# Editing a minibinder against a TRZ/ATZ family protein

The target is a TRZ/ATZ family protein from Bacillota bacterium.

Target sequence: MPKLKAFRTPACPEEVAALVSGDLIHLSGVVYTARDAAHLRLMEQLEAEQPLPFPLLNQTLFYVGPSPTPPGKIIGACGPTTGRRMDVYTPSLLANGLKMIIGKGPRSPEVVAAFRRYQAAYLVAIGGAAALMAQCVKKAQLLAYPELGPEAVYRLEVEKMPLIVAIDAQGRNLFELGPEEYAEEG

Starting binder: DDEEVREFKRKLLTGEKEYTNDEIFDFLEKNTDGDKLDLHQILIFVALRTEGEDALRFYELYKKIFQ

This is the structural model for those sequences.
């Protein structure tokens, strides 16, 4: 039975593997940000066996470059960017221990298979909820790649961020569910 | 109610009928006592495919039904 549940990050591999596609969760804990340009930098360092600016093991990566921070706010709007653009990078990051990714939209079959292979989960934001997402961010710290401006890597502390599990560790994928998968025998 | 929710889910998810977000919201508000699995599946389906203020409306309705 799908249900709303509190979930913390980082989480142990068993807890991540227990997430079920279709669940709505309230995520709390530490997440790191990276979109297009930051991913390229991370991959270059990973391939060169250089230290990354943050750990990957059991962590959550949020595909965002926040909008400019309004006065008196911690962070600007936090709508995730299109996840498919990061497909080429995703299997390597999961192979190195990353366990959760927050993005937008469907992923390629190869990436869906990688989530299954590495027992990881893909989470998606409720669409158009960028302001709601920003309200969930309680701390934001610039960590790396400041020259990338909006695409710099941040460490965020979030509380009760509402997310849908779109791809779970069994490879169940909400974006590819057909009518048969939603229909139930009476 | 349960049959109405199941049939609405089938038409929506198969694409047999196209609904506006207002129509989906109105249906769900009138049927909050319907089958919880069917209501859940409808709400998650629209949340994945809806942007802006309408997506927030569906999220608030989800919380109301499933809290």
């Amino acid at each position: 039975m799908p249900k709303l549940k509190a979930f913390r990050t980082p989480a142990c591999p068993e807890e991540v593997a227990a997430l079920v596609s279709g669940d709505l969760i309230h995520l709390s804990g530490v997440v790191y940000t990276a979109r297009d340009a930051a991913h390229l930098r991370l991959m270059e360092q990973l391939e060169a066996e250089q230290p990354l600016p943050f750990p990957l093991l059991n962590q959550t990566l949020f595909y965002v470059g926040p909008s400019p921070t309004p006065p008196g706010k911690i962070i600007g709007a936090c709508g995730p960017t299109t996840g498919r653009r990061m497909d080429v990078y995703t299997p390597s990051l999961l192979a190195n221990g990353l366990k959760m990714i927050i993005g937008k939209g469907p992923r390629s079959p190869e990436v869906v298979a990688a989530f299954r292979r590495y027992q990881a989960a893909y989470l998606v934001a409720i669409g158009g909820a960028a302001a709601l997402m920003a309200q969930c961010v309680k701390k934001a710290q610039l960590l790396a790649y400041p020259e990338l401006g909006p695409e710099a890597v941040y460490r965020l502390e979030v509380e009760k961020m509402p997310l849908i599990v779109a791809i779970d560790a069994q490879g169940r994928n909400l974006f590819e569910l057909g009518p048969e998968e939603y229909a139930e025998e009476g | 109610d349960d049959e109405e929710v199941r049939e609405f889910k089938r038409k929506l998810l198969t694409g047999e009928k196209e609904y506006t977000n207002d129509e989906i919201f109105d249906f769900l508000e009138k049927n909050t006592d319907g089958d919880k699995l069917d209501l859940h599946q409808i709400l998650i389906f629209v949340a994945l495919r809806t942007e802006g203020e309408d997506a927030l409306r569906f999220y608030e309705l989800y919380k109301k039904i499933f809290q």

All structures here, and all judgments of whether an edit strengthens, weakens or preserves binding, are computed rather than measured.

## p.Gly52Ser

The binder bearing p.Gly52Ser is predicted to engage the target less tightly than its parent, the starting design. Gly52, in the loop between binder helices 3 and 4, only grazes target Gly127 and Gly128. Serine forms a backbone hydrogen bond with Gly128, but contacts shift elsewhere, and binder Ala55 and Leu56 lose target Gly127 and Leu132, respectively. The loop may need glycine's flexibility.

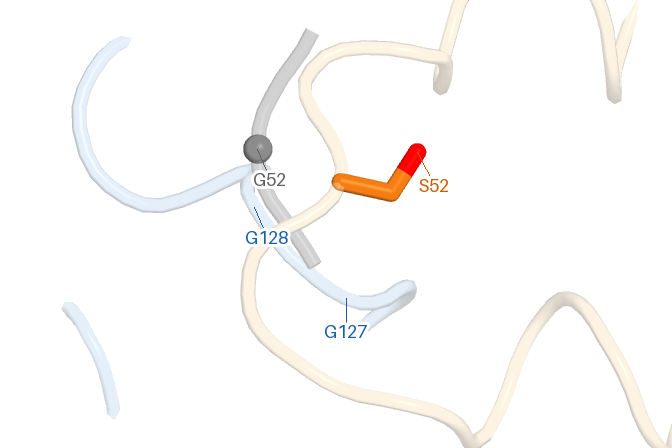
p.Gly52Ser beside target Gly127 and Gly128, with the old side chain gray, the new one orange and target residues blue. These views use one predicted model apiece and draw its polar contacts as dashes; the text goes by what most predictions agree on, which may be fewer bonds.

## p.Gln41Asn

Next to the parent, the p.Gln41Asn variant is expected to bind about equally well. Gln41, in binder helix 3, packs against target Tyr182, whereas the shorter asparagine only brushes Tyr182 and Glu185. That packing seems dispensable.

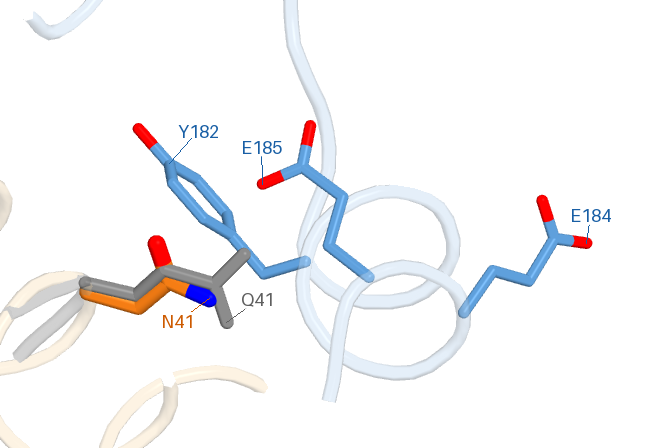
p.Gln41Asn with target Tyr182, Glu184 and Glu185.

## p.Leu56Trp

The p.Leu56Trp form of the binder grips the target less tightly in the prediction. Leu56, in helix 4, rests against target Ala129 and Leu132, and tryptophan keeps only Leu132. Its broad, rigid ring probably fits this nonpolar patch less well than leucine does.

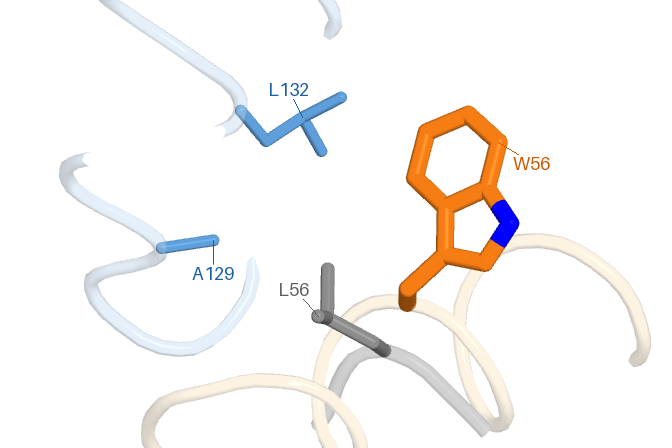
p.Leu56Trp with target Ala129 and Leu132.

## p.Ala47Arg

With p.Ala47Arg, the binder is predicted to engage the target less tightly than the parent does. Ala47, in helix 3, lies just within reach of target Gly127 and Ile164. The arginine design has no reliable bound model, so its contacts are unknown. A long, charged side chain plausibly suits these nonpolar surroundings poorly.

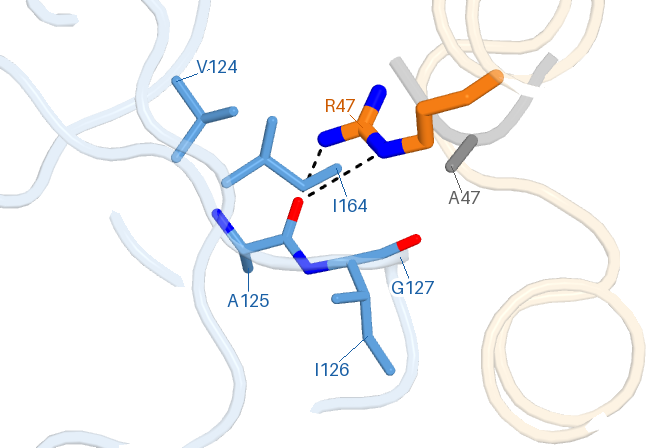
p.Ala47Arg near target Ile126, Gly127 and Ile164.

## p.Gln41Ile

Compared with the parent, the p.Gln41Ile variant has about the same computed binding. Isoleucine packs against target Tyr182 as glutamine does, and binder Tyr62 picks up target Leu4. Making position 41 hydrophobic brings no evident benefit.

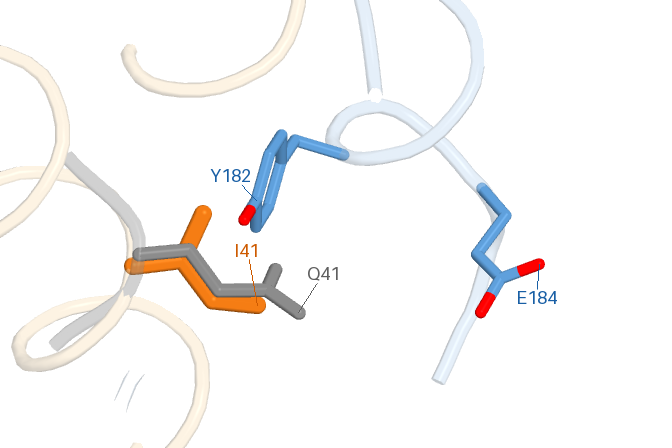
p.Gln41Ile with target Tyr182 and Glu184.

## p.Gln41Asp

The p.Gln41Asp form is expected to grip the target less tightly. Where glutamine meets target Tyr182, aspartate leaves the binder's placement uncertain. Since the similarly sized asparagine is tolerated, the likely problem is negative charge close to the target's acidic tail, which includes Glu185.

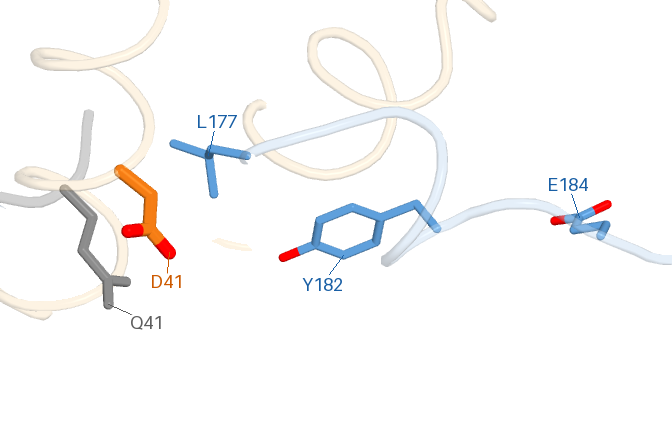
p.Gln41Asp near target Leu177, Tyr182 and Glu184.

## p.Gly52Asn

The binder bearing p.Gly52Asn engages the target less tightly than the parent in the model. Unlike glycine, asparagine packs against target Gly127 and makes a backbone hydrogen bond with Gly128. However, the binder shifts, and its Leu37, Ala55 and Leu56 lose target Met1, Gly127 and Leu132, respectively. As with serine, adding a side chain here seems to unsettle the neighboring helix.

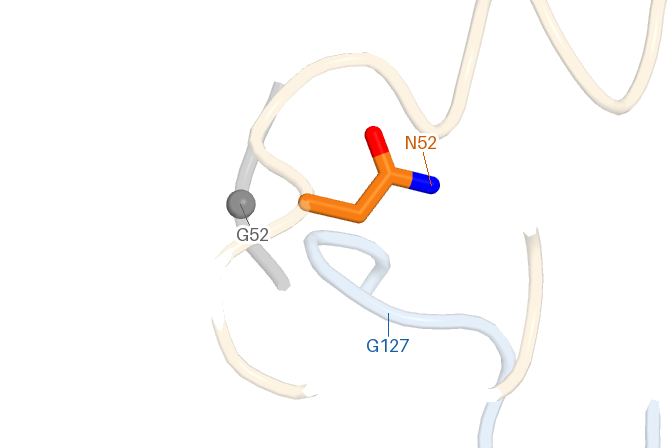
p.Gly52Asn beside target Gly127, with the old binder laid onto the new pose.

## p.Glu51Leu

Next to the parent, the p.Glu51Leu variant is predicted to bind worse. Glu51, in the same binder loop, forms a salt bridge with target Lys104. Leucine cannot pair with that charge, and no dependable complex emerges. The lost bridge is a plausible cause, though an effect on the loop itself is also possible.

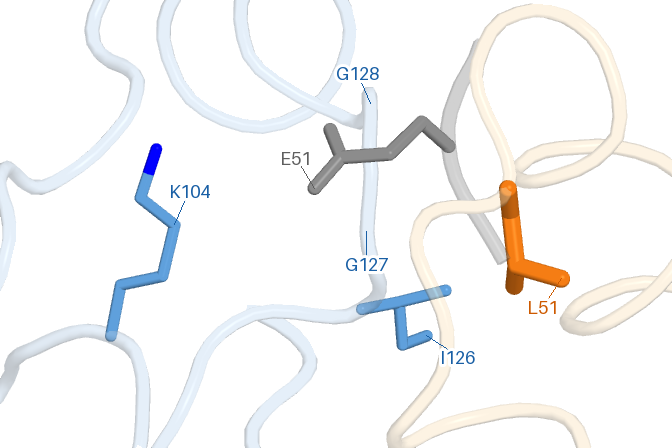
p.Glu51Leu near target Lys104, Gly127 and Gly128.

## p.Ala55Gly

The p.Ala55Gly form grips the target about as tightly as the parent in the prediction. Ala55, in helix 4, packs against target Gly127, and glycine replaces this with a backbone hydrogen bond. Binder Gly52 also bonds to target Gly128, while binder Ile44 trades target Ile164 for Leu174. Gains and losses appear to balance.

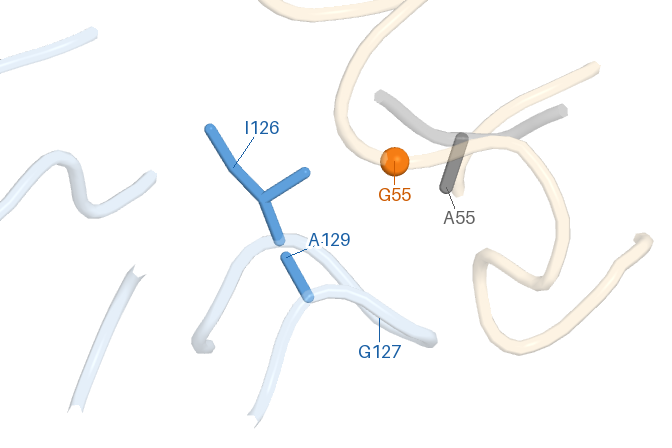
p.Ala55Gly with target Ile126, Gly127 and Ala129.

## p.Ala55Arg

The binder carrying p.Ala55Arg is expected to engage the target far less tightly than the parent does. Alanine sits against target Gly127, but with arginine the binder cannot be placed with confidence. Given that glycine is tolerated, this close approach to the target's loop probably leaves room only for a small residue.

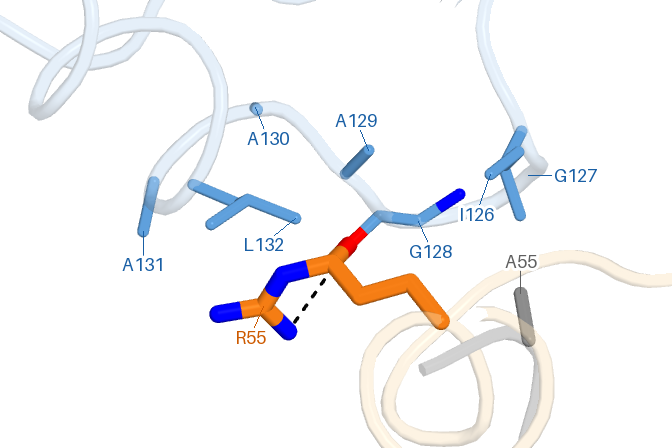
p.Ala55Arg beside the target stretch from Ile126 to Leu132.

## p.Ala47Ile

Next to the parent, the p.Ala47Ile variant is predicted to bind far better. Alanine hardly reaches the target, whereas isoleucine packs against Ile126 and the strand residue Ile164. Binder Ile44 and Tyr62 gain target Leu24 and Leu4, and binder Gly52 forms a backbone hydrogen bond with target Gly127, although binder Leu37 and Ala55 lose contacts.

Isoleucine seems to fill a hydrophobic gap, which suggests that arginine's problem is charge or length rather than added bulk alone. This design becomes the parent.

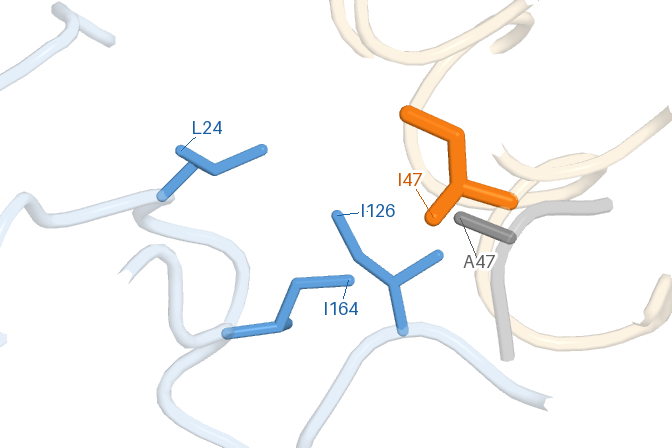
p.Ala47Ile with target Leu24, Ile126 and Ile164.

## p.Glu16Ile

The p.Glu16Ile form is modelled to grip the target about as tightly as the new parent. Position 16 lies in a binder loop, where neither residue makes lasting contact with the target. Added hydrophobicity presumably has nothing to pack against here.

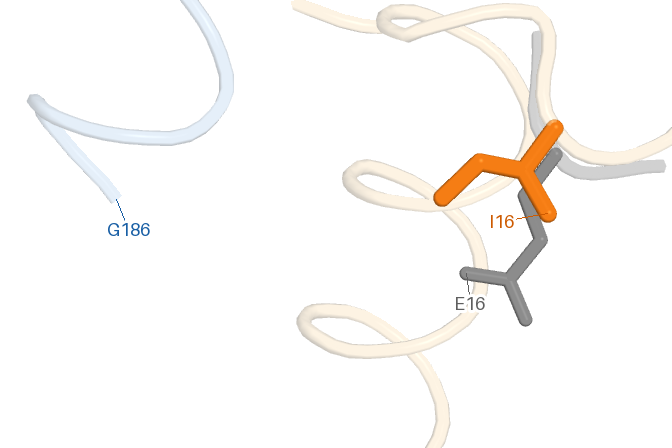
p.Glu16Ile with target Gly186.

## p.Leu56Lys

The binder bearing p.Leu56Lys is predicted to engage the target far less tightly than the parent does. In this parent, Leu56 packs against target Ala129, while lysine holds no steady contact. Together with the tryptophan result, this suggests that the site prefers a nonpolar side chain of moderate size.

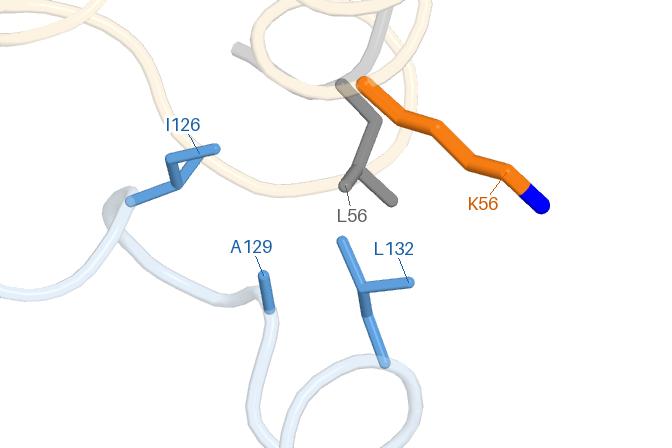
p.Leu56Lys near target Ile126, Ala129 and Leu132.

## p.Leu48Phe

Compared with the parent, the p.Leu48Phe variant is expected to bind better. Leu48, in helix 3, packs against target Leu174. Phenylalanine keeps that contact and extends to Val124, Ile164 and Phe175, while binder Ile44 gives up target Ile164 and gains Gly22. The ring appears to cover this broad hydrophobic patch more fully. This design becomes the parent, retaining p.Ala47Ile.

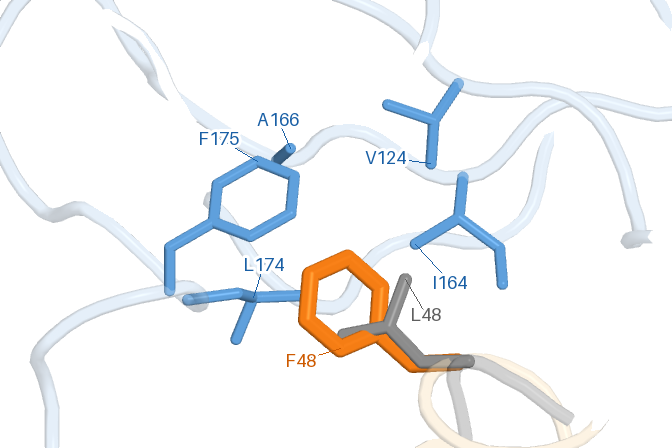
p.Leu48Phe with target Val124, Ile164, Leu174 and Phe175.

## p.Thr14Ser

The p.Thr14Ser form has about the same predicted grip as the parent. Thr14, in binder helix 1, skims target Glu180, and serine only lightly touches Pro179, Glu180 and Ala183. Threonine's methyl group seems to matter little at this edge of the interface.

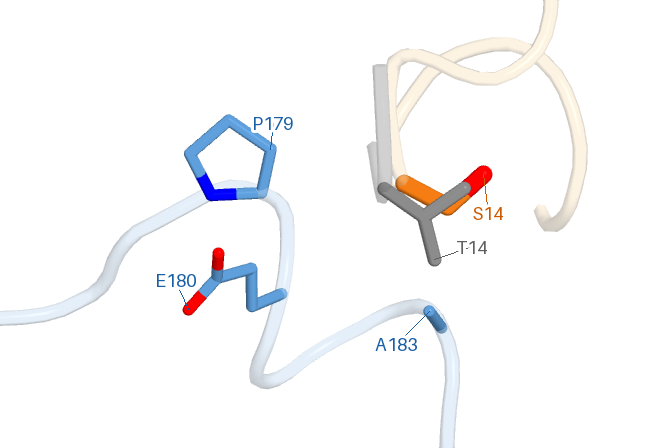
p.Thr14Ser near target Pro179, Glu180 and Ala183.

## p.Val46Ala

With p.Val46Ala, the binder is computed to engage the target about as tightly as the parent does. Although position 46 adjoins Ile47 in binder helix 3, neither valine nor alanine makes stable contact with the target, which probably explains the tolerance.

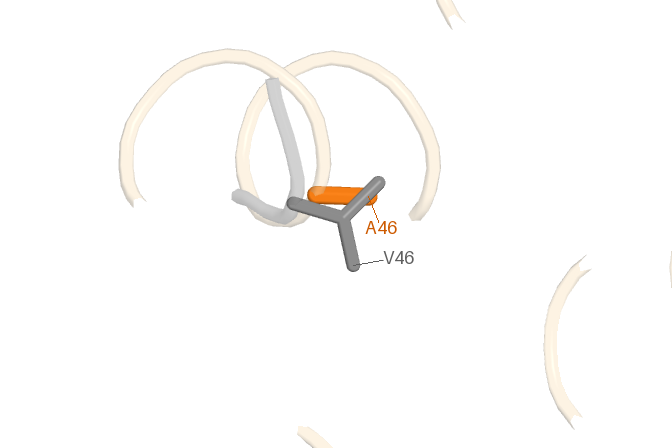
p.Val46Ala, with no target residue close enough to be drawn.

## The resulting design

The best design carries p.Ala47Ile and p.Leu48Phe. It is predicted to bind far better than the starting binder, and its interface is modelled with confidence.

Final binder: DDEEVREFKRKLLTGEKEYTNDEIFDFLEKNTDGDKLDLHQILIFVIFRTEGEDALRFYELYKKIFQ

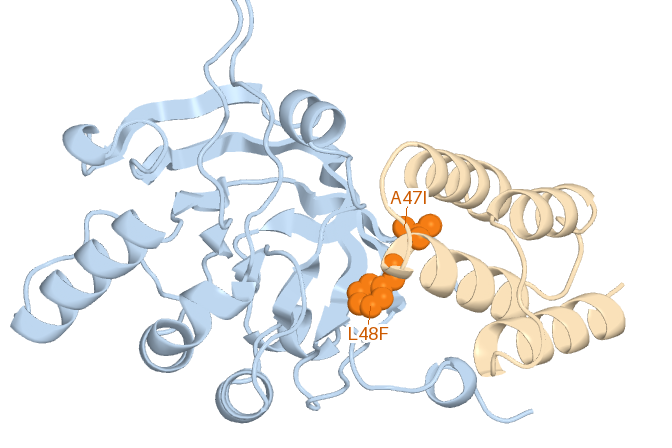
The final complex, with the target pale blue, the binder pale orange and the side chains from p.Ala47Ile and p.Leu48Phe as orange spheres.

## What this target wants from a binder

The predictions favor close hydrophobic packing from binder helix 3: a branched aliphatic residue at 47 against target Ile126 and Ile164, and an aromatic ring at 48 against target Val124, Ile164, Leu174 and Phe175.

Other binder residues support the modelled interface, though no edit tests them. Tyr59 packs against target Leu24, Ile126, Leu132 and Pro162 and hydrogen-bonds to His26. His40 bonds to the backbone of target Gly22, and Ile44 rests on Gly22 and Leu24. Binder Lys36, Leu37, Tyr62 and Phe66 meet the target's N-terminus, while binder Leu13 and Phe45 meet target Pro179.

Near the target's Gly127 loop, the predictions favor glycine at binder position 52, alanine or glycine at 55, leucine at 56 and glutamate at 51. The reasons for the last two are less certain, since the final model shows no steady contact for Leu56 and has Glu51 packing against Gly127 instead of pairing with Lys104.

The predictions disfavor arginine at 47 or 55, lysine or tryptophan at 56, serine or asparagine at 52, leucine at 51 and aspartate at 41. The uncharged replacements tried at 41, like the edits at 14, 16 and 46, leave computed binding about the same.